The target was a nuclear transport factor 2 family protein from Alphaproteobacteria.

Target sequence: MSESKDAVLRFYEAAASGDPDALAATVHEDFRAEAPPMLPWGGVTEGRDAVIARILPQLAANLNLETLKIASIYGEGEKVFVTLTAETLRGEPVMLGEDWTLRDGKPAAVRVYWFDPRPITDALAD

Starting nanobody, numbered sequentially: QVQLVESGGGLVQAGGSLRLSCAASESIDSLLAVGWFRQAPGPEREFVATIAIKNDYTYYRNSVKGRFTISRDNAKNTVYLQMNNMKPEDTAVYYCAAFKKSVSDSPDDLDYWGQGTQVTVSS

The two are predicted to dock like this:
Amino acid sequence: MSESKDAVLRFYEAAASGDPDALAATVHEDFRAEAPPMLPWGGVTEGRDAVIARILPQLAANLNLETLKIASIYGEGEKVFVTLTAETLRGEPVMLGEDWTLRDGKPAAVRVYWFDPRPITDALAD
Amino acid sequence: QVQLVESGGGLVQAGGSLRLSCAASESIDSLLAVGWFRQAPGPEREFVATIAIKNDYTYYRNSVKGRFTISRDNAKNTVYLQMNNMKPEDTAVYYCAAFKKSVSDSPDDLDYWGQGTQVTVSS
């Protein structure tokens, strides 16, 4: 497993632990997250602590994080791509791609792709 | 533009309590989340607590869990941080931040920050 893949895996382990201090330690202070614009938490969020405060509560409120599984992980240099599966809180399957960029061996940015955002966007329309 | 004004900071003895308020210039019902952050001399600014506005989901850093409570009062357009059993390591400038939904803002206007309020915990 490459050093970059291990660094990204530590992010997911920390996220699953529910420990925001452990999570914060896995990424750069200037960490940047980009989510699909049709989601309420979409767009670019700049800063590690802003990502924690803005984005993570939304994921916990919409996804059953106990169902989250890494389906594949690929990496070369300071780029890592992860595919994930999970279920919404209503049991609807979702599939995500997460495109990680590292700097000096530590995650600096992620861009998130949803295969089909409708399990979330249809619920918002209600 | 969301303007945020923090209040309620001050000096408190260890073991004491303090409540911070964050008054927003627009309805907090339109926000995605409101969070509290703190910065002590030297250390980087750190996350303290956040509340998701739609469903009141709350998330806390571990060192404050069980001692601090984030809440909101829609009628007063205000978010609170109740800080109990305070410790000297809680000493910091506390900042309130408002986070908007992407569809209502440009990427550069998704987060708005207050000016901060000093909290000092004496031993």

Nothing here was made or assayed; all structures and binding effects were computed.

Note on T50W: predicted binding fell sharply. In CDR2, T50 had hydrogen-bonded to the backbone of target A53 and rested against A53 and P57. The mutant had no reliable pose, probably because tryptophan lacked the hydroxyl and was too bulky to sit against this helix.

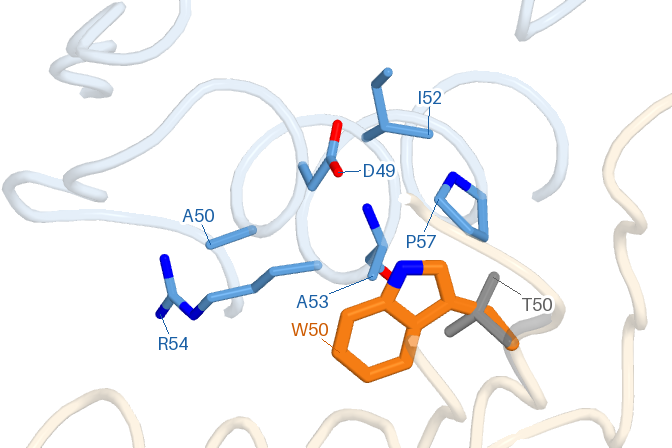
T50W (old side chain gray, new orange) on the earlier pose, near target A53 and P57 (blue). Only one of the repeated predictions is pictured each time, with dashes for its possible hydrogen bonds; only those that persist from model to model count as bonds in the text.

The L32Q mutant was predicted to bind far worse than the starting design. The CDR1 leucine had nestled among target P40, W41, R54 and Q58. Glutamine gave no dependable placement, suggesting that a polar amide suited the proline and tryptophan rings poorly.

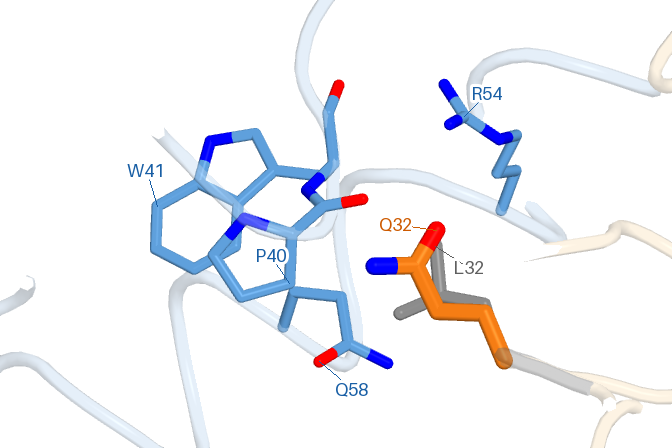
L32Q on the earlier pose, with target P40, W41, R54 and Q58.

Summary for K54F/F99D: a large predicted setback. Binder K54 had made no lasting contact, whereas F99 in CDR3 had covered target A50, A53 and R54. No credible complex emerged. Putting a charge against two alanines was a plausible cause, though the substitutions were not separated.

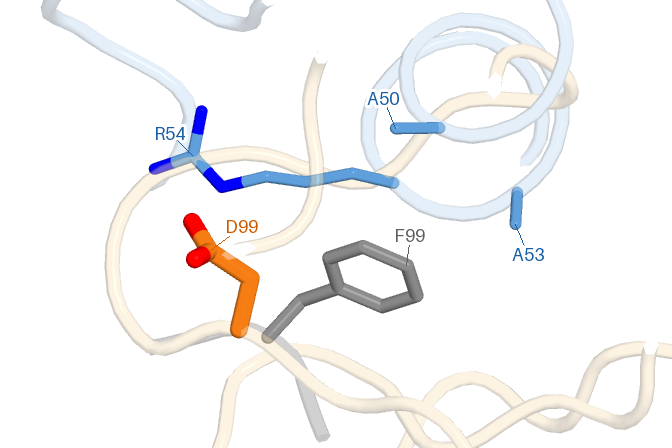
F99D on the earlier pose, with target A50, A53 and R54.

In this binder, Y59F left predicted binding about the same. The CDR2 tyrosine had touched target P20, I52 and L56, while phenylalanine touched L56 and P57. On this nonpolar patch the hydroxyl seemed dispensable, but Y59 was kept.

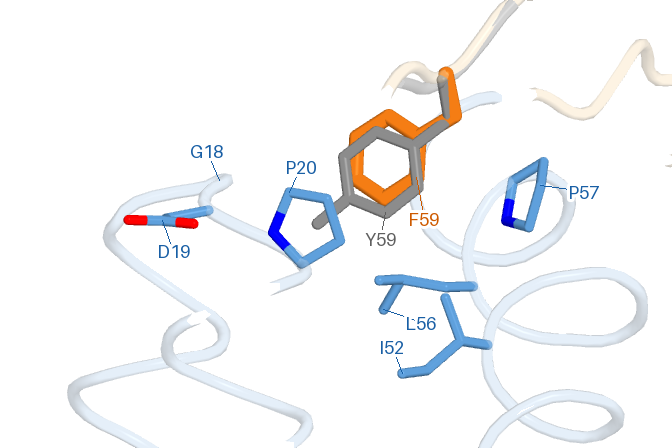
Y59F beside target P20, I52, L56 and P57.

Note on S102L: predicted binding stayed put. Leucine gave up the CDR3 serine's hydrogen bonds to the backbone of target P37 and L39, but leaned on P37 and kept the backbone bond to P40. Packing may have offset the lost bonds. S102 remained.

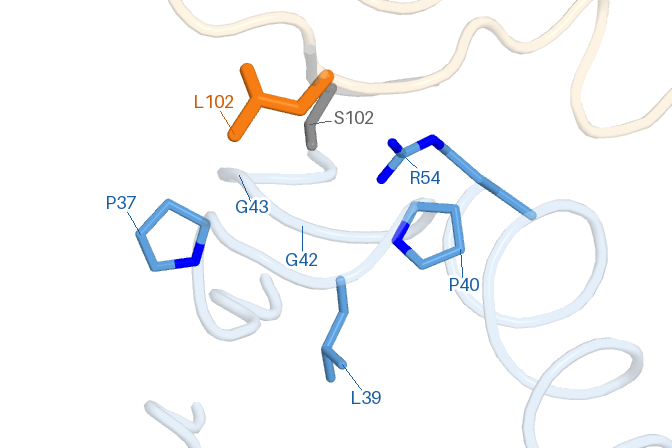
S102L beside target P37, L39, P40 and G42.

The Y57F/K101P mutant outperformed the starting design in predicted binding and became the best design so far. Binder F57 lay against target P57 and A60, as tyrosine had, and P101, like lysine, only grazed target P40 and R54. Elsewhere, binder N62 gained a hydrogen bond to target D21. Proline may have stiffened CDR3, but neither substitution could be credited alone.

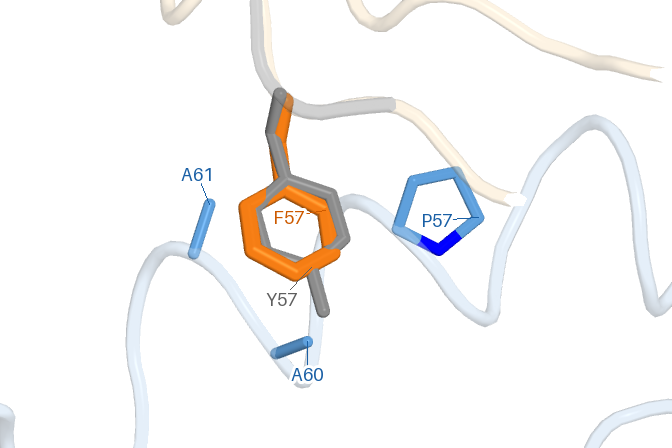
Y57F beside target P57, A60 and A61.

Summary for L32H/L110F: a severe loss of predicted binding. Binder L32 had occupied the patch around target P40 and W41, and L110 in CDR3 had touched target G43 and R54. With rings replacing both leucines, no trustworthy pose remained, and either could have been responsible.

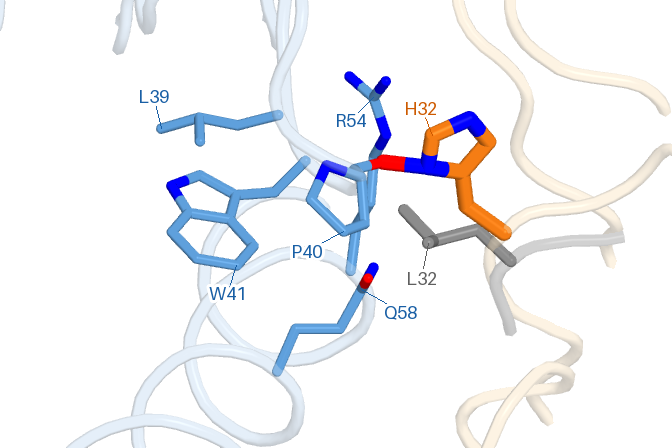
L32H near target P40, W41, R54 and Q58.

On its own, L110F reduced predicted binding. Phenylalanine kept the contacts with target G43 and R54 and added V44, but binder F37, Y59 and N62 each lost a contact. The larger ring may have nudged the interface out of alignment. The drop was milder than the double mutant's, implicating L32H there too.

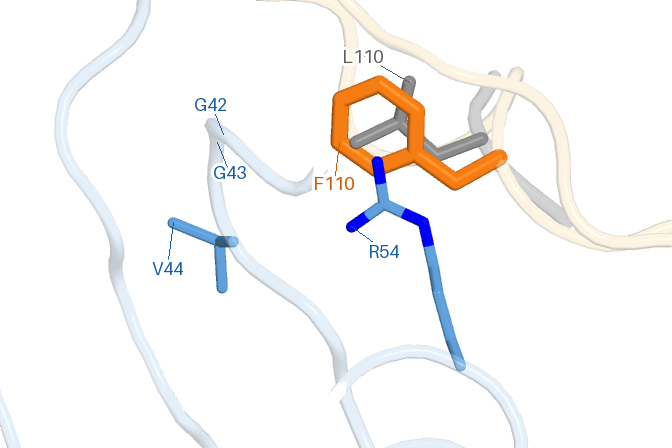
L110F beside target G43, V44 and R54.

Note on L32F: predicted binding dropped steeply. Leucine's contacts with target P40, W41, R54 and Q58 gave way to an uncertain pose. Since phenylalanine is also hydrophobic, the site apparently demanded the right size and shape as well.

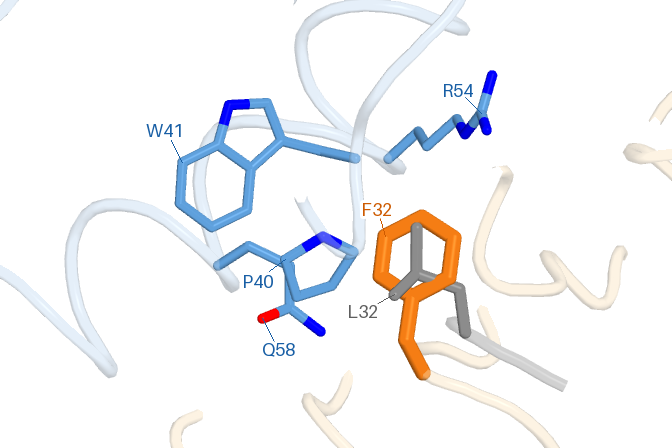
L32F near target P40, W41, R54 and Q58.

The P101W mutant underperformed the best design so far in predicted binding. Where proline had scarcely reached the target, tryptophan pressed on its P40 and L124. However, binder F47 and N62 lost hydrogen bonds to target D49 and D21, which may have outweighed the added packing.

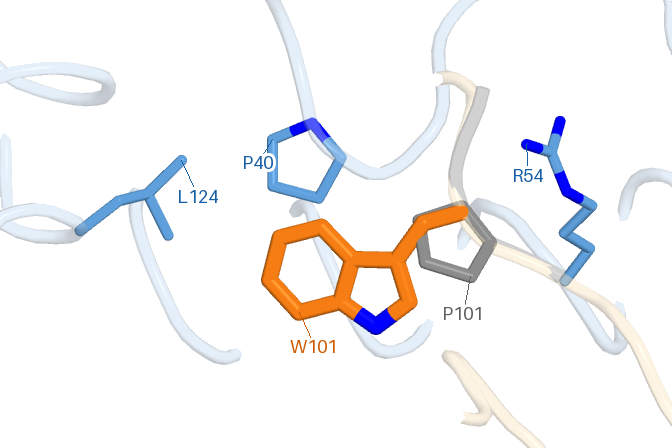
P101W beside target P40, R54 and L124.

Summary for A33N: a predicted setback. The CDR1 alanine had only brushed target A53, while asparagine hydrogen-bonded to Q58 and the backbone of A53 and R54. Binder framework residues F37, E44 and F47 each lost an interaction, so the new bonds perhaps came at the cost of the overall fit.

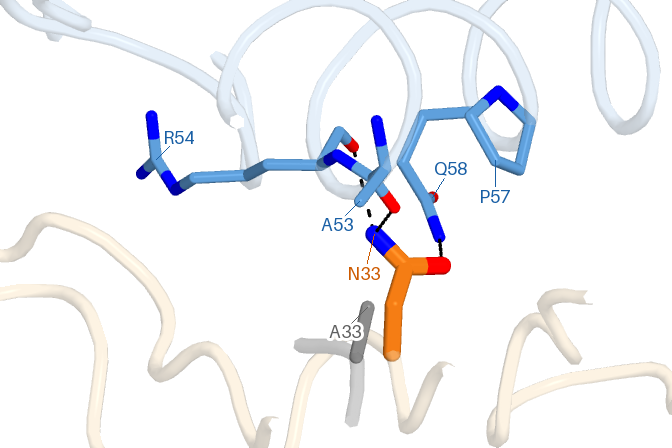
A33N beside target A53, R54, P57 and Q58.

In this binder, F57L/Y59G greatly reduced predicted binding. Binder L57 touched target A60 and A61 but no longer P57, and G59 lost all of tyrosine's contacts with target P20, L56, P57 and A60. Removing both rings probably uncovered this nonpolar surface, though their shares of the loss were unknown.

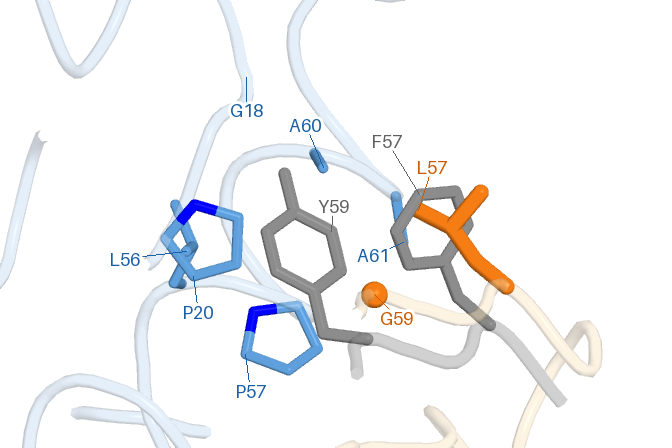
F57L/Y59G beside target P20, L56, P57, A60 and A61.

Note on L110A: predicted binding went down. Alanine no longer reached target G43 or R54, and binder N62 lost its hold on target D21. Together with L110F, this suggested that a medium-sized side chain fitted best.

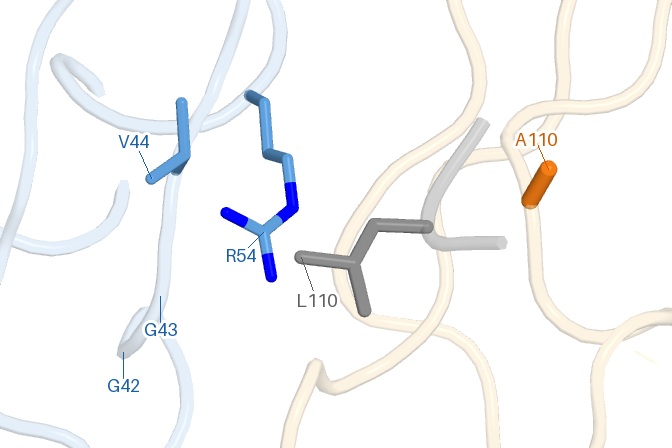
L110A near target G43 and R54.

The A52L mutant was predicted to bind better than the best design so far, and replaced it. The CDR2 alanine had hardly met target P57 and Q58, whereas leucine packed against both, apparently filling spare room. Binder R45 gained a salt bridge to target D49, although binder L32 lost contact with Q58.

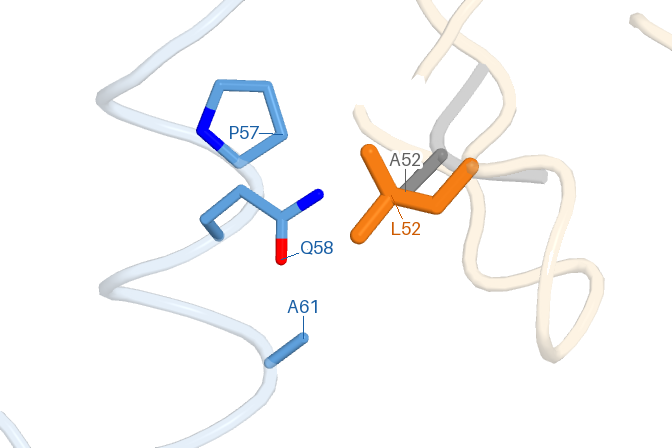
A52L beside target P57, Q58 and A61.

Summary for L52I: a major predicted setback. Isoleucine lost leucine's contacts with target P57 and Q58, and the binder shifted. The two are the same size, so branching next to the backbone was the likely problem.

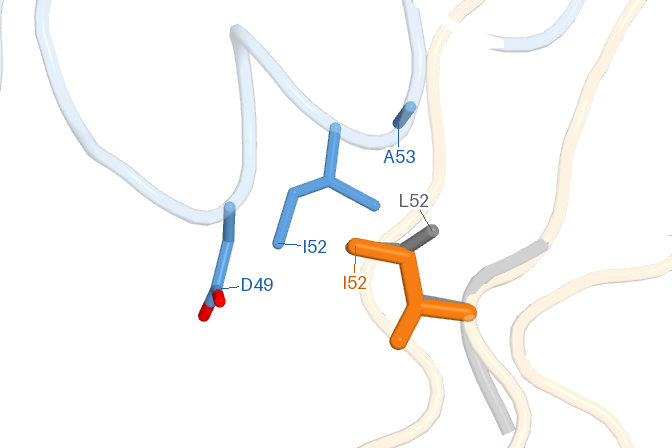
L52I near target D49, I52 and A53, with the old binder laid onto the new pose.

In this binder, D109P boosted predicted binding and was carried forward. Neither residue at this CDR3 position had a steady target contact, so contacts did not explain the gain. Proline may have restrained the loop beside binder L110.

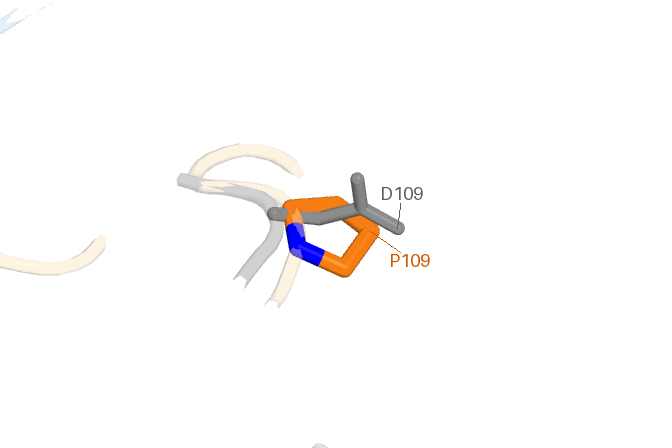
D109P, with no target residue close enough to draw.

Note on K54A/F99Q: predicted binding fell a long way. Alanine removed binder K54's hydrogen bond to the backbone of target L124. Q99 bonded to the backbone of target R54 but abandoned A50 and A53, and the pose moved. This again hinted that position 99 needed a nonpolar side chain, but binder position 54 had changed both times.

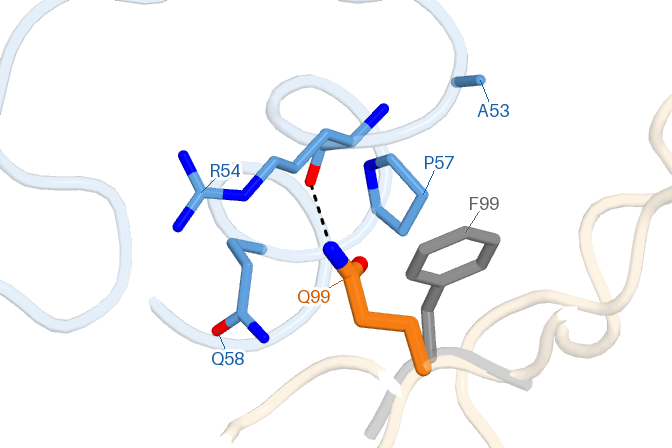
F99Q near target A53, R54, P57 and Q58, with the old binder laid onto the new pose.

The L32H mutant fell far short of the best design so far in predicted binding. Histidine hydrogen-bonded to the backbone of target R54 and touched Q58, but lost leucine's packing on P40 and W41. Binder L110 also lost contact with R54. A polar bond seemed a poor substitute for leucine's nonpolar fit.

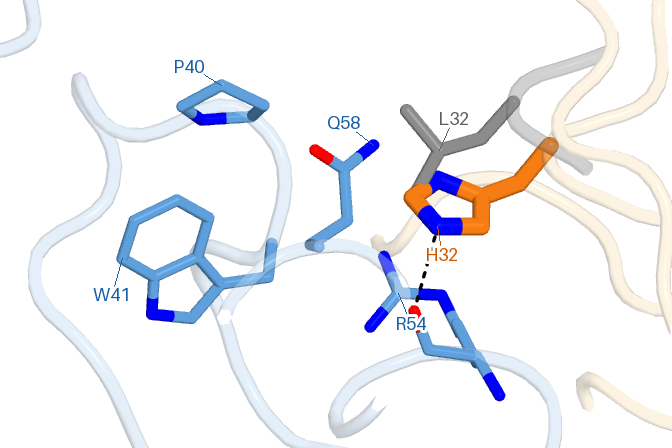
L32H near target P40, W41, R54 and Q58.

The best design overall carried A52L, Y57F, K101P and D109P, and was predicted to bind far better than the starting nanobody: QVQLVESGGGLVQAGGSLRLSCAASESIDSLLAVGWFRQAPGPEREFVATILIKNDFTYYRNSVKGRFTISRDNAKNTVYLQMNNMKPEDTAVYYCAAFKPSVSDSPDPLDYWGQGTQVTVSS

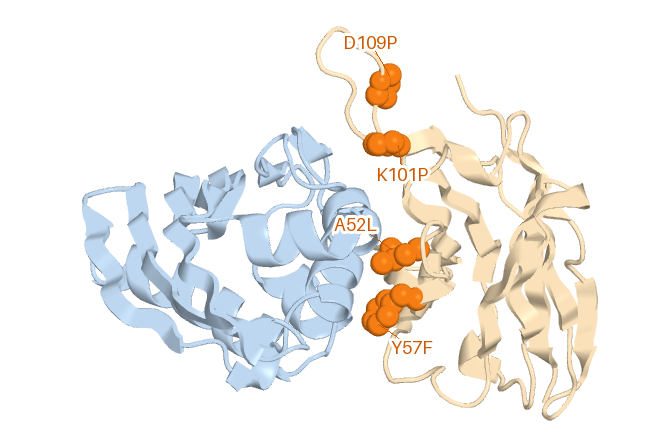
The final complex, with the target pale blue, the binder pale orange and the substituted side chains as orange spheres.

The predictions favored close, mostly nonpolar packing along the target's helical stretch from D49 to A61 and on its P40/W41 loop. On the binder, that meant leucine at 32 against the loop, leucine at 52 against target P57 and Q58, and leucine at 110 against target R54. They also favored a small hydrogen-bonding threonine at 50, alanine at 33 and, judging from paired substitutions, aromatic rings at 57, 59 and 99. Proline suited CDR3 position 109 and possibly 101. In the framework, binder F37 and F47 lay against the helix, while E44, R45 and R61 formed salt bridges with target R48, D49 and D21, though none of these was varied.

The predictions disfavored polar or aromatic residues at binder position 32, tryptophan at 50 or 101, isoleucine at 52, and either shrinking or enlarging L110. New local contacts tended not to help when the framework lost its own.